Mutating a nanobody against a DUF4259 domain-containing protein

The target is a DUF4259 domain-containing protein from Actinomycetes.

Target sequence: MGTWGPGPFDSDTAEDYLDELEEKSASGRLVAVTTTFRATTEDGTSSEILPEEVIAAAAVVAANLPAGASLEWSEDYSDVTDWLPKPVDPILASSAMRALENVFSENESFWRSWVNAEEREEARAELDRVKALLRSAYGGGSR

Starting nanobody, the first parent sequence: DVQLQASGGGSVQAGGSLRLSCVASQNILRFRTMGWYRQVPGSQRERVALITKRRIMYAGSVEGRFTISRDNAKNSIYLQMNNLKPEDSAVYYCRARRGGSYWGQGTQVTVSS

Folding the sequences together gives this model.
């Protein structure tokens, strides 16, 4: 498996995850991304979920928010903006945000795996754009 | 059934150039990503260059020396390799992705000092 760019879908792992989602219905995709986020919070199961899968799932949620079509990497996956039932529940957006926080607190080595510091900072910036969209959907103070 | 046929490898002296070609059996616009990888014996394949609808990305070790391109009319991608170094010697593979991964057969590139 390999990572080839800073975007949330720019890895073999992320593309495999999207390929699995693509074969499902919109409601099936909702169940799948919800399951992914839940796995990051349960004892004994978080080590089976890869950071790239959580990032991809969170980006799918963000792409289905009202402003999600403006994300640059969505043009390579234009159908992704229609993958989830709408409107996206604010609880799903907050769950995605928590899953991101959980997977990075347990996987400090993910950022160290980036050999080039400029590429690492680009990847952080792209993830920050995903996080900003997610936050806009549920507002501060949601838990 | 997608088939990818890679060609253009060979032997050159350091500083030389080669152009690799990869021809697909289907319309290449259907793939999300296409690209070139290389492998030396005993190592994992490493990414060299990728092309998507909007983006081109290179490994740092080849940036500025290699150029990936696409010709939709010929269902082909290319890798122009300039200023070749002995470290570039490897078997080169083309790859396409859509609902799975498709690999071409390798083409050997050998750069002598």
């Amino acid at each position: 498996m390999g990572t080839w760019g800073p975007g949330p879908f720019d890895s073999d792992t992320a593309e495999d995850y999207l390929d699995e989602l693509e074969e499902k219905s919109a409601s099936g995709r909702l169940v799948a991304v919800t399951t992914t986020f839940r796995a990051t919070t349960e004892d004994g199961t978080s080590s089976e979920i890869l950071p790239e899968e959580v990032i991809a799932a969170a980006a799918v949620v963000a792409a289905n928010l009202p402003a999600g079509a403006s994300l640059e990497w969505s043009e390579d996956y234009s159908d992704v903006t229609d993958w989830l039932p709408k409107p996206v529940d604010p609880i799903l957006a907050s769950s995605a945000m928590r899953a991101l926080e959980n997977v990075f607190s347990e996987n400090e080595s993910f950022w160290r795996s980036w050999v080039n510091a400029e590429e690492r900072e680009e990847a952080r910036a792209e993830l920050d754009r995903v996080k900003a969209l997610l936050r806009s959907a549920y507002g501060g103070g949601s838990r | 059934d997608v088939q990818l046929q890679a060609s253009g490898g060979g032997s050159v002296q350091a500083g030389g150039s080669l152009r690799l070609s990869c021809v697909a059996s289907q319309n290449i616009l259907r793939f999300r990503t296409m690209g070139w990888y290389r492998q030396v014996p005993g190592s994992q394949r490493e990414r060299v260059a990728l092309i998507t609808k909007r983006r081109i990305m290179y490994a740092g070790s080849v940036e500025g020396r290699f150029t990936i391109s696409r010709d939709n009319a010929k269902n082909s991608i290319y890798l122009q390799m300039n200023n070749l170094k002995p470290e570039d010697s490897a078997v080169y593979y083309c790859r396409a992705r859509r609902g799975g991964s498709y690999w071409g057969q390798g083409t050997q590139v050998t750069v002598s000092s």

Both the structures and the effects of mutations described here are computed, not measured in an experiment. Residues are numbered sequentially along each chain as shown.

Step 1 combines three mutations in the binder: R32L in CDR1, R54Y in CDR2 and R95Y in CDR3. In the parent sequence, R32 forms a salt bridge with the target's E22 and packs on its Y77, R54 packs on E75 and pairs with its charge, and R95 forms a salt bridge with D12. If we introduce all three, what we will see is looser predicted binding, so the parent sequence stays. The new contacts can't be modelled with confidence. Three positive charges facing acidic residues are lost together, which probably hurts, but we can't say which loss matters most.

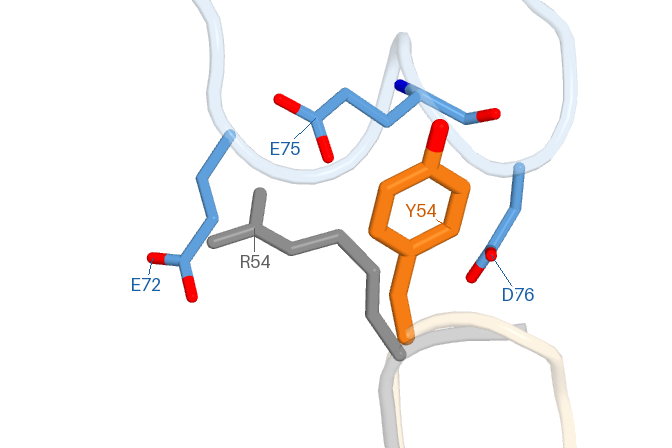
R54Y laid onto the parent's pose, with the old side chain in gray, the new one in orange and the target's E72, E75 and D76 in blue. Each close-up shows one of several predicted models, with close polar atoms joined by dashes; a bond that most other predictions lack is treated as absent in the text.

Step 2 also carries three mutations: R32N in CDR1, L50I in CDR2 and G99H in CDR3. R32 has the contacts with E22 and Y77 just described, L50 packs on the target's W4, and G99 makes only slight contact with D19. The triple variant is set against the parent sequence, and its predicted binding to the target is found to be inferior. The parent sequence is kept. No reliable contacts can be listed for the new residues. Asparagine is polar but uncharged, so it can't replace the salt bridge to E22; that may contribute, though the other two mutations are not ruled out.

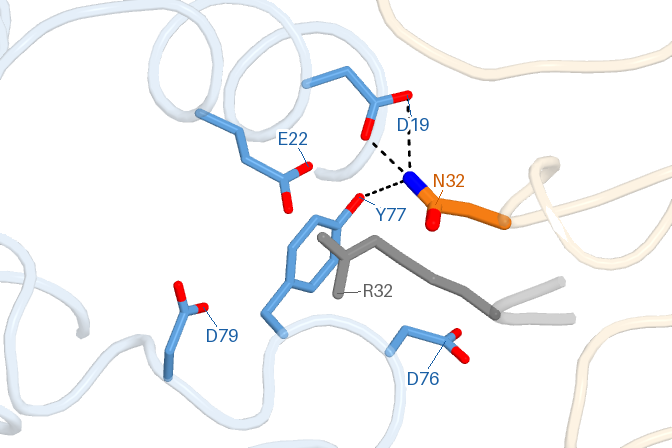
R32N beside the target's D19, E22, D76, Y77 and D79.

Step 3 brings together T52S and M57E in CDR2 and R97L in CDR3. T52 hydrogen-bonds to D76 on a target helix, and M57 packs on W4 in a target loop. R97 packs on E15 and forms salt bridges with E15, D16 and D19, all on one helix. In this variant, the predicted interaction with the target is weakened, and the parent sequence carries on. Where the new side chains settle is uncertain. The binder loses a positive charge and gains a negative one opposite an acidic surface, a plausible cause, but the three effects can't be separated.

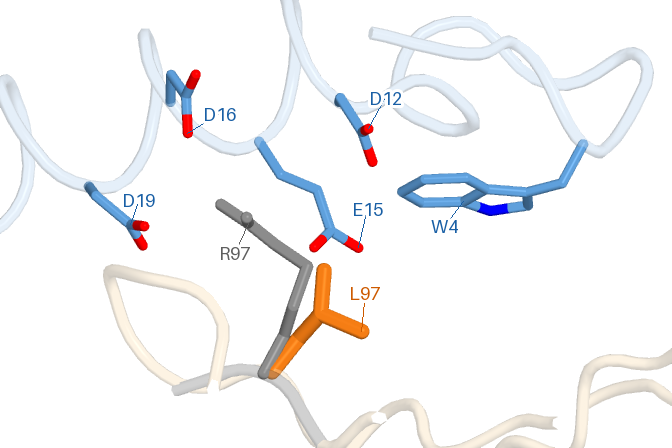
R97L laid onto the parent's pose, with the target's W4, D12, E15, D16 and D19.

Step 4 is a single mutation, R95M in CDR3. R95 forms a salt bridge with D12, on a target helix. Following R95M, the binder–target complex shows impaired predicted binding, and R95 remains in the parent sequence. The model gives no trustworthy contacts for M95. Here the mutation stands alone, so the result belongs to this position. Methionine is long and flexible but has no charge, so the likely loss is the attraction to D12.

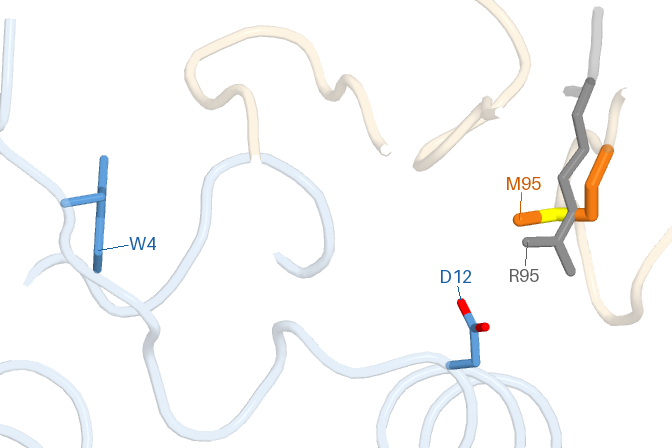
R95M beside the target's W4 and D12.

Step 5 returns to CDR1 with R32Y alone. The arginine pairs with E22 and packs on Y77, so it offers both charge and surface. If we introduce R32Y, what we will see is looser binding, again as a prediction, and the parent sequence is unchanged. We can't say what Y32 touches. An aromatic ring could in principle pack on another ring, but it is neutral. The inference is that packing alone doesn't make up for the missing charge near E22.

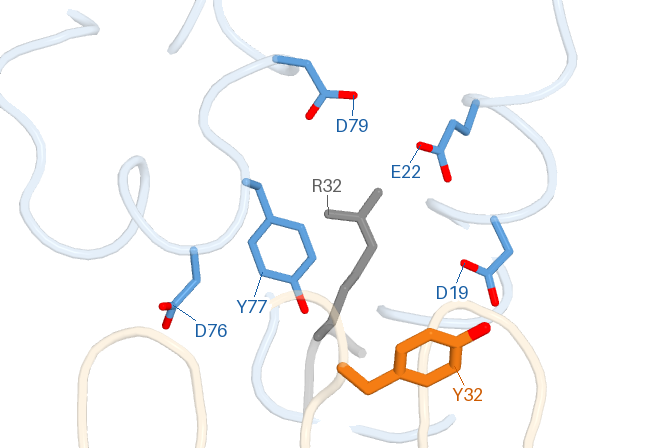
R32Y laid onto the parent's pose, with the target's D19, E22, D76, Y77 and D79.

Step 6 joins T52E and K53R in CDR2 with R95S in CDR3. T52 hydrogen-bonds to D76, K53 only brushes E75 and D76, and R95 holds its salt bridge with D12. The variant is set against the parent sequence, and its predicted binding is found to be inferior. None of the three is carried forward, and their contacts remain unclear. K53R keeps a positive charge, whereas T52E puts a negative one near D76 and R95S removes a positive one near D12. Either of the last two could be unfavorable; this step doesn't tell us which.

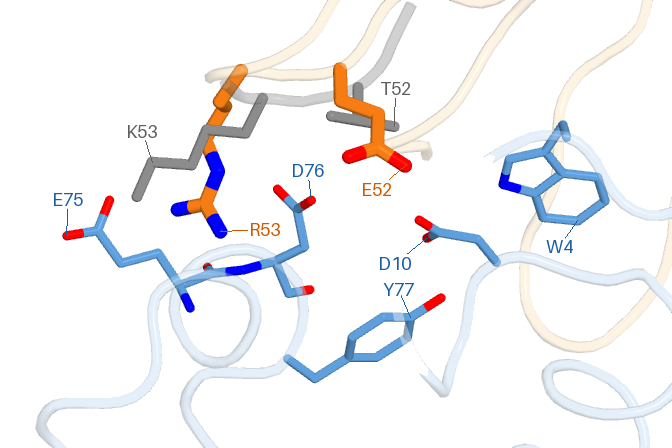
T52E and K53R laid onto the parent's pose, with the target's W4, D10, E75, D76 and Y77.

Step 7 is R97E in CDR3. R97 sits against the acidic helix, packing on E15 and making salt bridges with E15, D16 and D19. In the R97E variant, the interaction with the target is predicted to be weakened, so R97 stays. The contacts of E97 are not resolved. The likely reason is simple: the mutation reverses the charge, and a glutamate facing three acids should be repelled where the arginine was attracted.

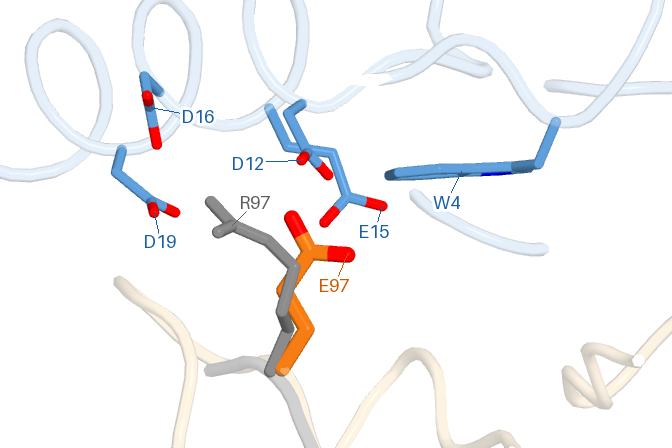
R97E laid onto the parent's pose, with the target's W4, D12, E15, D16 and D19.

Step 8 takes CDR2 position 52 on its own, with T52G. The threonine hydrogen-bonds to D76. Following T52G, the complex shows impaired predicted binding, and the parent sequence keeps T52. No dependable pose shows what surrounds G52. Glycine has no side chain, so it can neither keep the threonine's contact nor offer a replacement, which probably accounts for the loss.

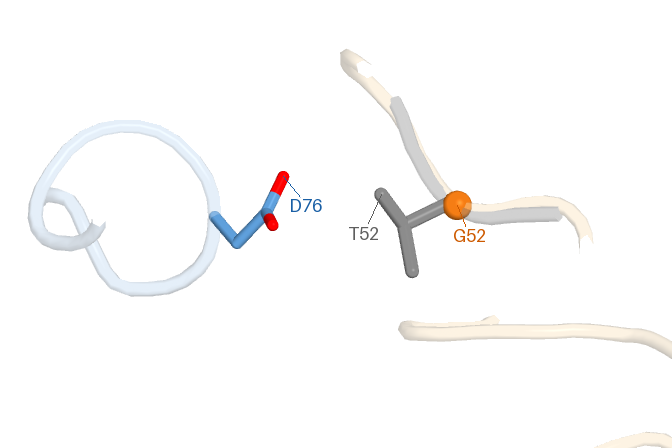
T52G laid onto the parent's pose, with the target's D76.

Step 9 is R55S, also in CDR2. R55 forms a salt bridge with D10, in a target loop. If we introduce R55S, what we will see is looser predicted binding; the parent sequence still holds R55. The model leaves the surroundings of S55 open. Serine is short and uncharged, so it can't form a salt bridge with D10, and that is the probable cost.

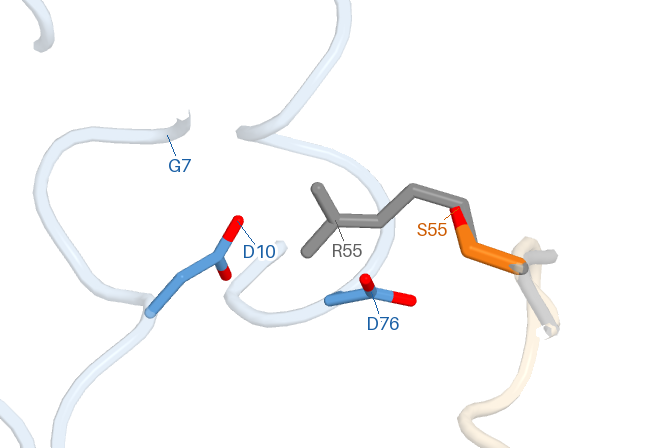
R55S laid onto the parent's pose, with the target's G7, D10 and D76.

Step 10 combines R32A in CDR1 with L50V and R54Q in CDR2. R32 pairs with E22 and packs on Y77, L50 packs on W4, and R54 packs on and pairs with E75. The triple variant is set against the parent sequence, and its binding is predicted to be inferior, so all three mutations are dropped. Their new contacts can't be stated. Two positive charges disappear and one hydrophobic side chain shrinks. The charge loss is a reasonable suspect, but the share of each mutation is unknown.

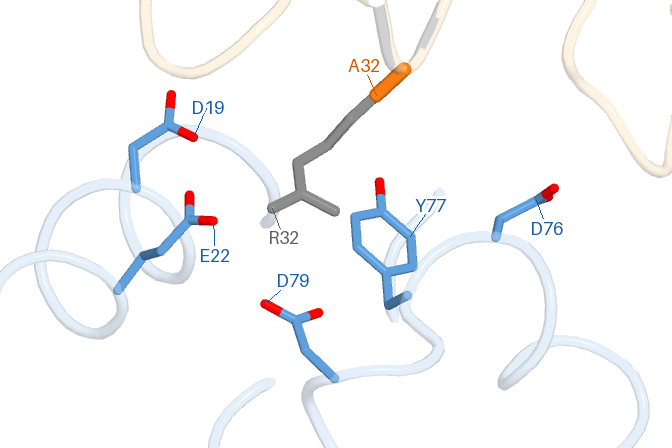
R32A laid onto the parent's pose, with the target's D19, E22, D76, Y77 and D79.

Step 11 puts L50F and T52D in CDR2 together with R98K in CDR3. L50 packs on W4, T52 hydrogen-bonds to D76, and R98 lies at the margin of contact with E22. In this variant, the predicted interaction with the target is weakened. The parent sequence goes on unaltered, and the new contacts are not defined. R98K conserves charge, while T52D places one acid near another, which may be unfavorable. Since L50F changes at the same time, the blame stays shared.

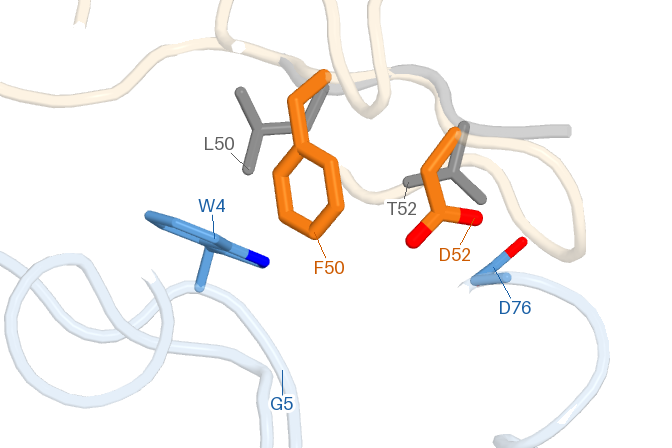
L50F and T52D laid onto the parent's pose, with the target's W4, G5 and D76.

Step 12 tests R54Y by itself, a mutation we met in company in step 1. R54 packs on E75 and forms a salt bridge with it. Following R54Y, the complex shows impaired predicted binding, and R54 is retained. Although we can't see reliably where Y54 goes, this position now has its own answer. Tyrosine offers a ring but no positive charge, so the lost attraction to E75 is the likely explanation.

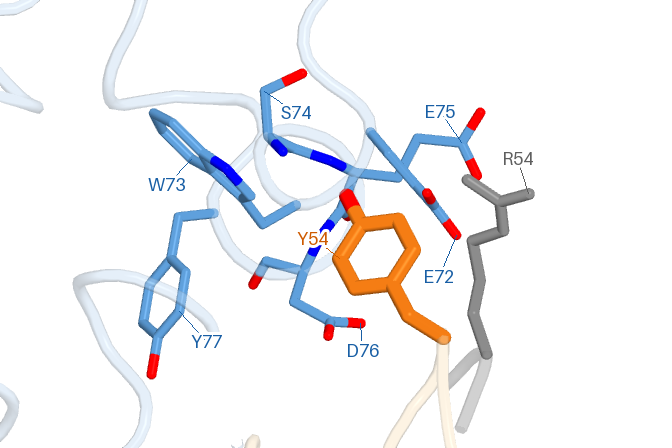
R54Y alone, laid onto the parent's pose, with the target's E72, W73, S74, E75, D76 and Y77.

Step 13 is R32S in CDR1. The arginine's contacts are the salt bridge with E22 and the packing on Y77. If we introduce R32S, what we will see is looser predicted binding, and R32 stays in the parent sequence. The contacts of S32 are too uncertain to describe. Serine is small and neutral, so it probably gives up both the charge pairing and most of the packing surface.

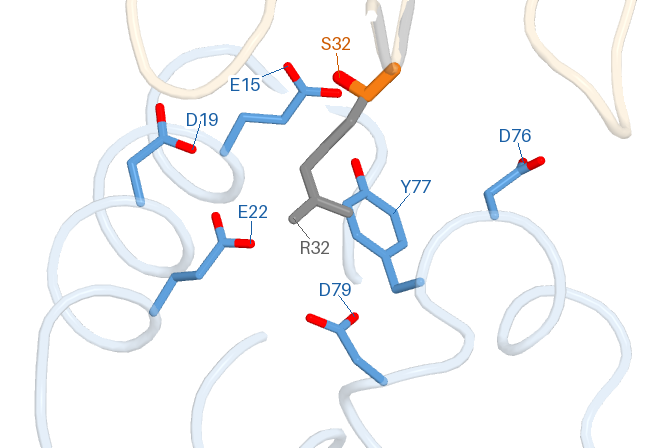
R32S laid onto the parent's pose, with the target's E15, D19, E22, D76, Y77 and D79.

Step 14 combines T33I in CDR1, T52L in CDR2 and G99V in CDR3. T33 makes only slight contact with W4 and E15, T52 hydrogen-bonds to D76, and G99 grazes D19. The variant is set against the parent sequence, and its predicted binding is found to be superior. All three mutations are carried forward, giving a new parent sequence. I33 now packs on W4 and E15, and L52 on W4, D76 and Y77. V99 packs on E22 and E23, while its backbone hydrogen-bonds to D19. Elsewhere, R32 gains a salt bridge with E15, the backbone of R54 hydrogen-bonds to D76, and R98 packs on E22. Added hydrophobic surface near W4 and Y77 is a likely source of the gain, but the three contributions are not isolated.

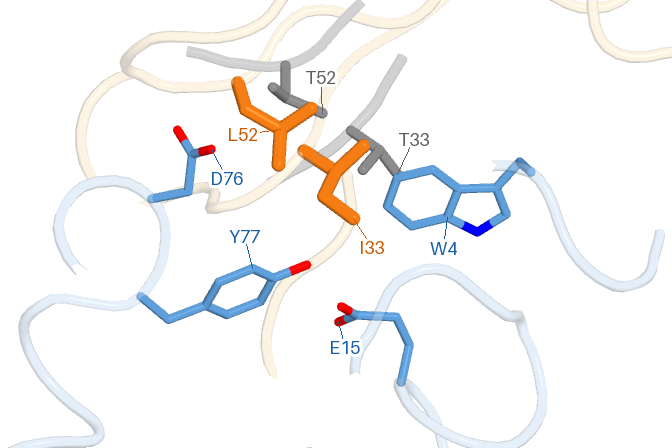
T52L and T33I beside the target's W4, E15, D76 and Y77.

Step 15 starts from this new parent and adds L52F and K53L in CDR2 and G100R in CDR3. L52 packs on W4, D76 and Y77; K53 hydrogen-bonds to D76 through its backbone, and G100 does the same to D19. In this variant, the interaction with the target is predicted to be greatly weakened, and the parent sequence stays. The new arrangement can't be trusted in detail. Two side chains become bulkier and a lysine's charge is lost near acids, but nothing here shows which change does the damage.

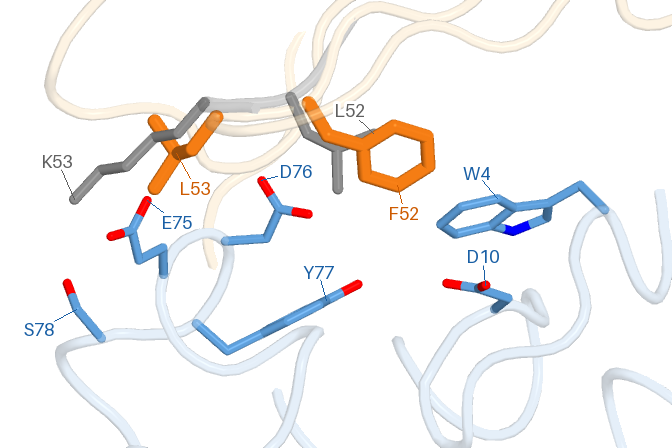
L52F and K53L laid onto the parent's pose, with the target's W4, D10, E75, D76, Y77 and S78.

Step 16 is M57F, in CDR2. M57 packs on W4. Following M57F, the complex shows improved predicted binding, and F57 joins the parent sequence. The phenylalanine packs on both W4 and G5, while L52 no longer packs on W4. A probable reason is that the flat aromatic ring suits the tryptophan better than methionine does, enough to outweigh the contact lost at L52.

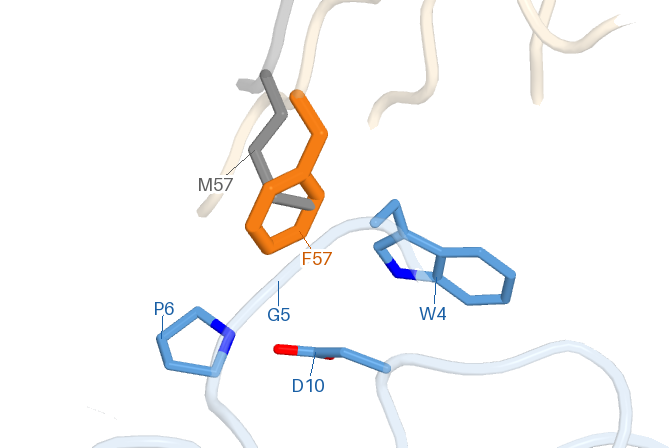
M57F beside the target's W4, G5, P6 and D10.

Step 17 is L50Y, close by in CDR2. L50 packs on W4. If we introduce L50Y, what we will see is much looser predicted binding, so L50 is kept. The contacts of Y50 are not clear. Tyrosine is larger than leucine and carries a polar hydroxyl, so it may fit poorly in this spot, but the model doesn't confirm that.

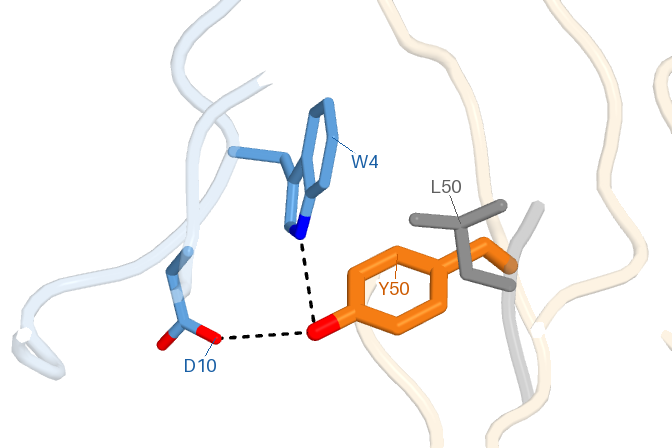
L50Y beside the target's W4 and D10.

Step 18 is V99G, in CDR3. V99 packs on E22 and E23, and in the current parent its backbone hydrogen-bonds to E22. The V99G variant is set against the parent sequence, and its predicted binding is found to be superior. It is carried forward, which restores the residue found here at the start. G99 keeps the backbone hydrogen bond to E22 and gives up the side-chain packing. Valine is hydrophobic and its neighbors here are charged, so that packing was probably worth little.

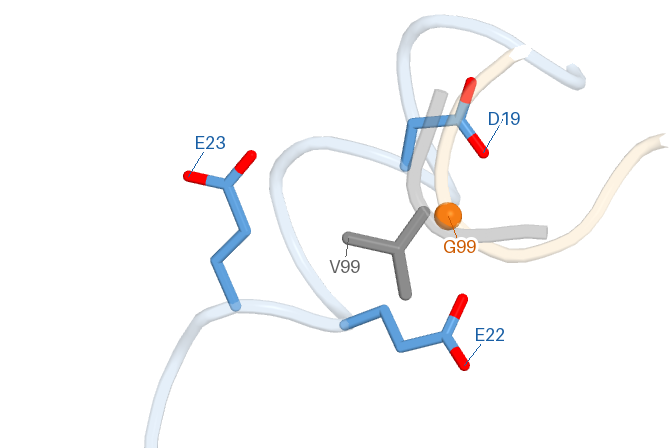
V99G beside the target's D19, E22 and E23.

The best design is therefore the product of step 18. It differs from the starting nanobody by T33I, T52L and M57F, and its predicted binding is far better, with moderate confidence in the modelled interface.

Final nanobody: DVQLQASGGGSVQAGGSLRLSCVASQNILRFRIMGWYRQVPGSQRERVALILKRRIFYAGSVEGRFTISRDNAKNSIYLQMNNLKPEDSAVYYCRARRGGSYWGQGTQVTVSS

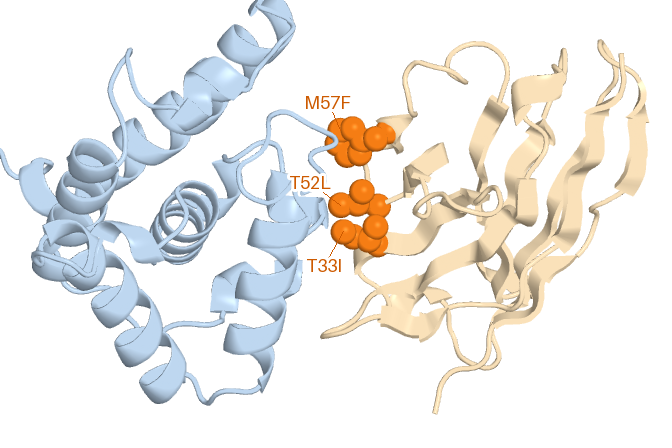
The whole final complex, with the target in pale blue, the binder in pale orange and the side chains that differ from the start as orange spheres.

What does this target want from a binder? Above all, the predictions favor arginines facing its acidic residues. In the final model, R32 pairs with E15, E22 and D79, R54 with E75, R55 with D10 and D76, R95 with D12, and R97 with D12, D16 and D19. At each of these five positions, at least one single mutation that removes the positive charge is predicted to weaken binding, so neutral or acidic replacements are best avoided there.

The second need is hydrophobic surface around W4 and Y77. Phenylalanine is favored over methionine at 57, next to W4. Leucine is the safest choice at 50: tyrosine is predicted to be much worse, while isoleucine, valine and phenylalanine failed only alongside other mutations. At 52, glycine is disfavored on its own, and leucine appears in a successful combination. I33 comes from that same combination, so its own value remains unproven.

Finally, glycine is favored over valine at 99, where the backbone makes the key contact. G100 and K53 also reach the target through their backbones, but their replacements were tried only in combinations, so keeping them is a cautious choice rather than a demonstrated rule.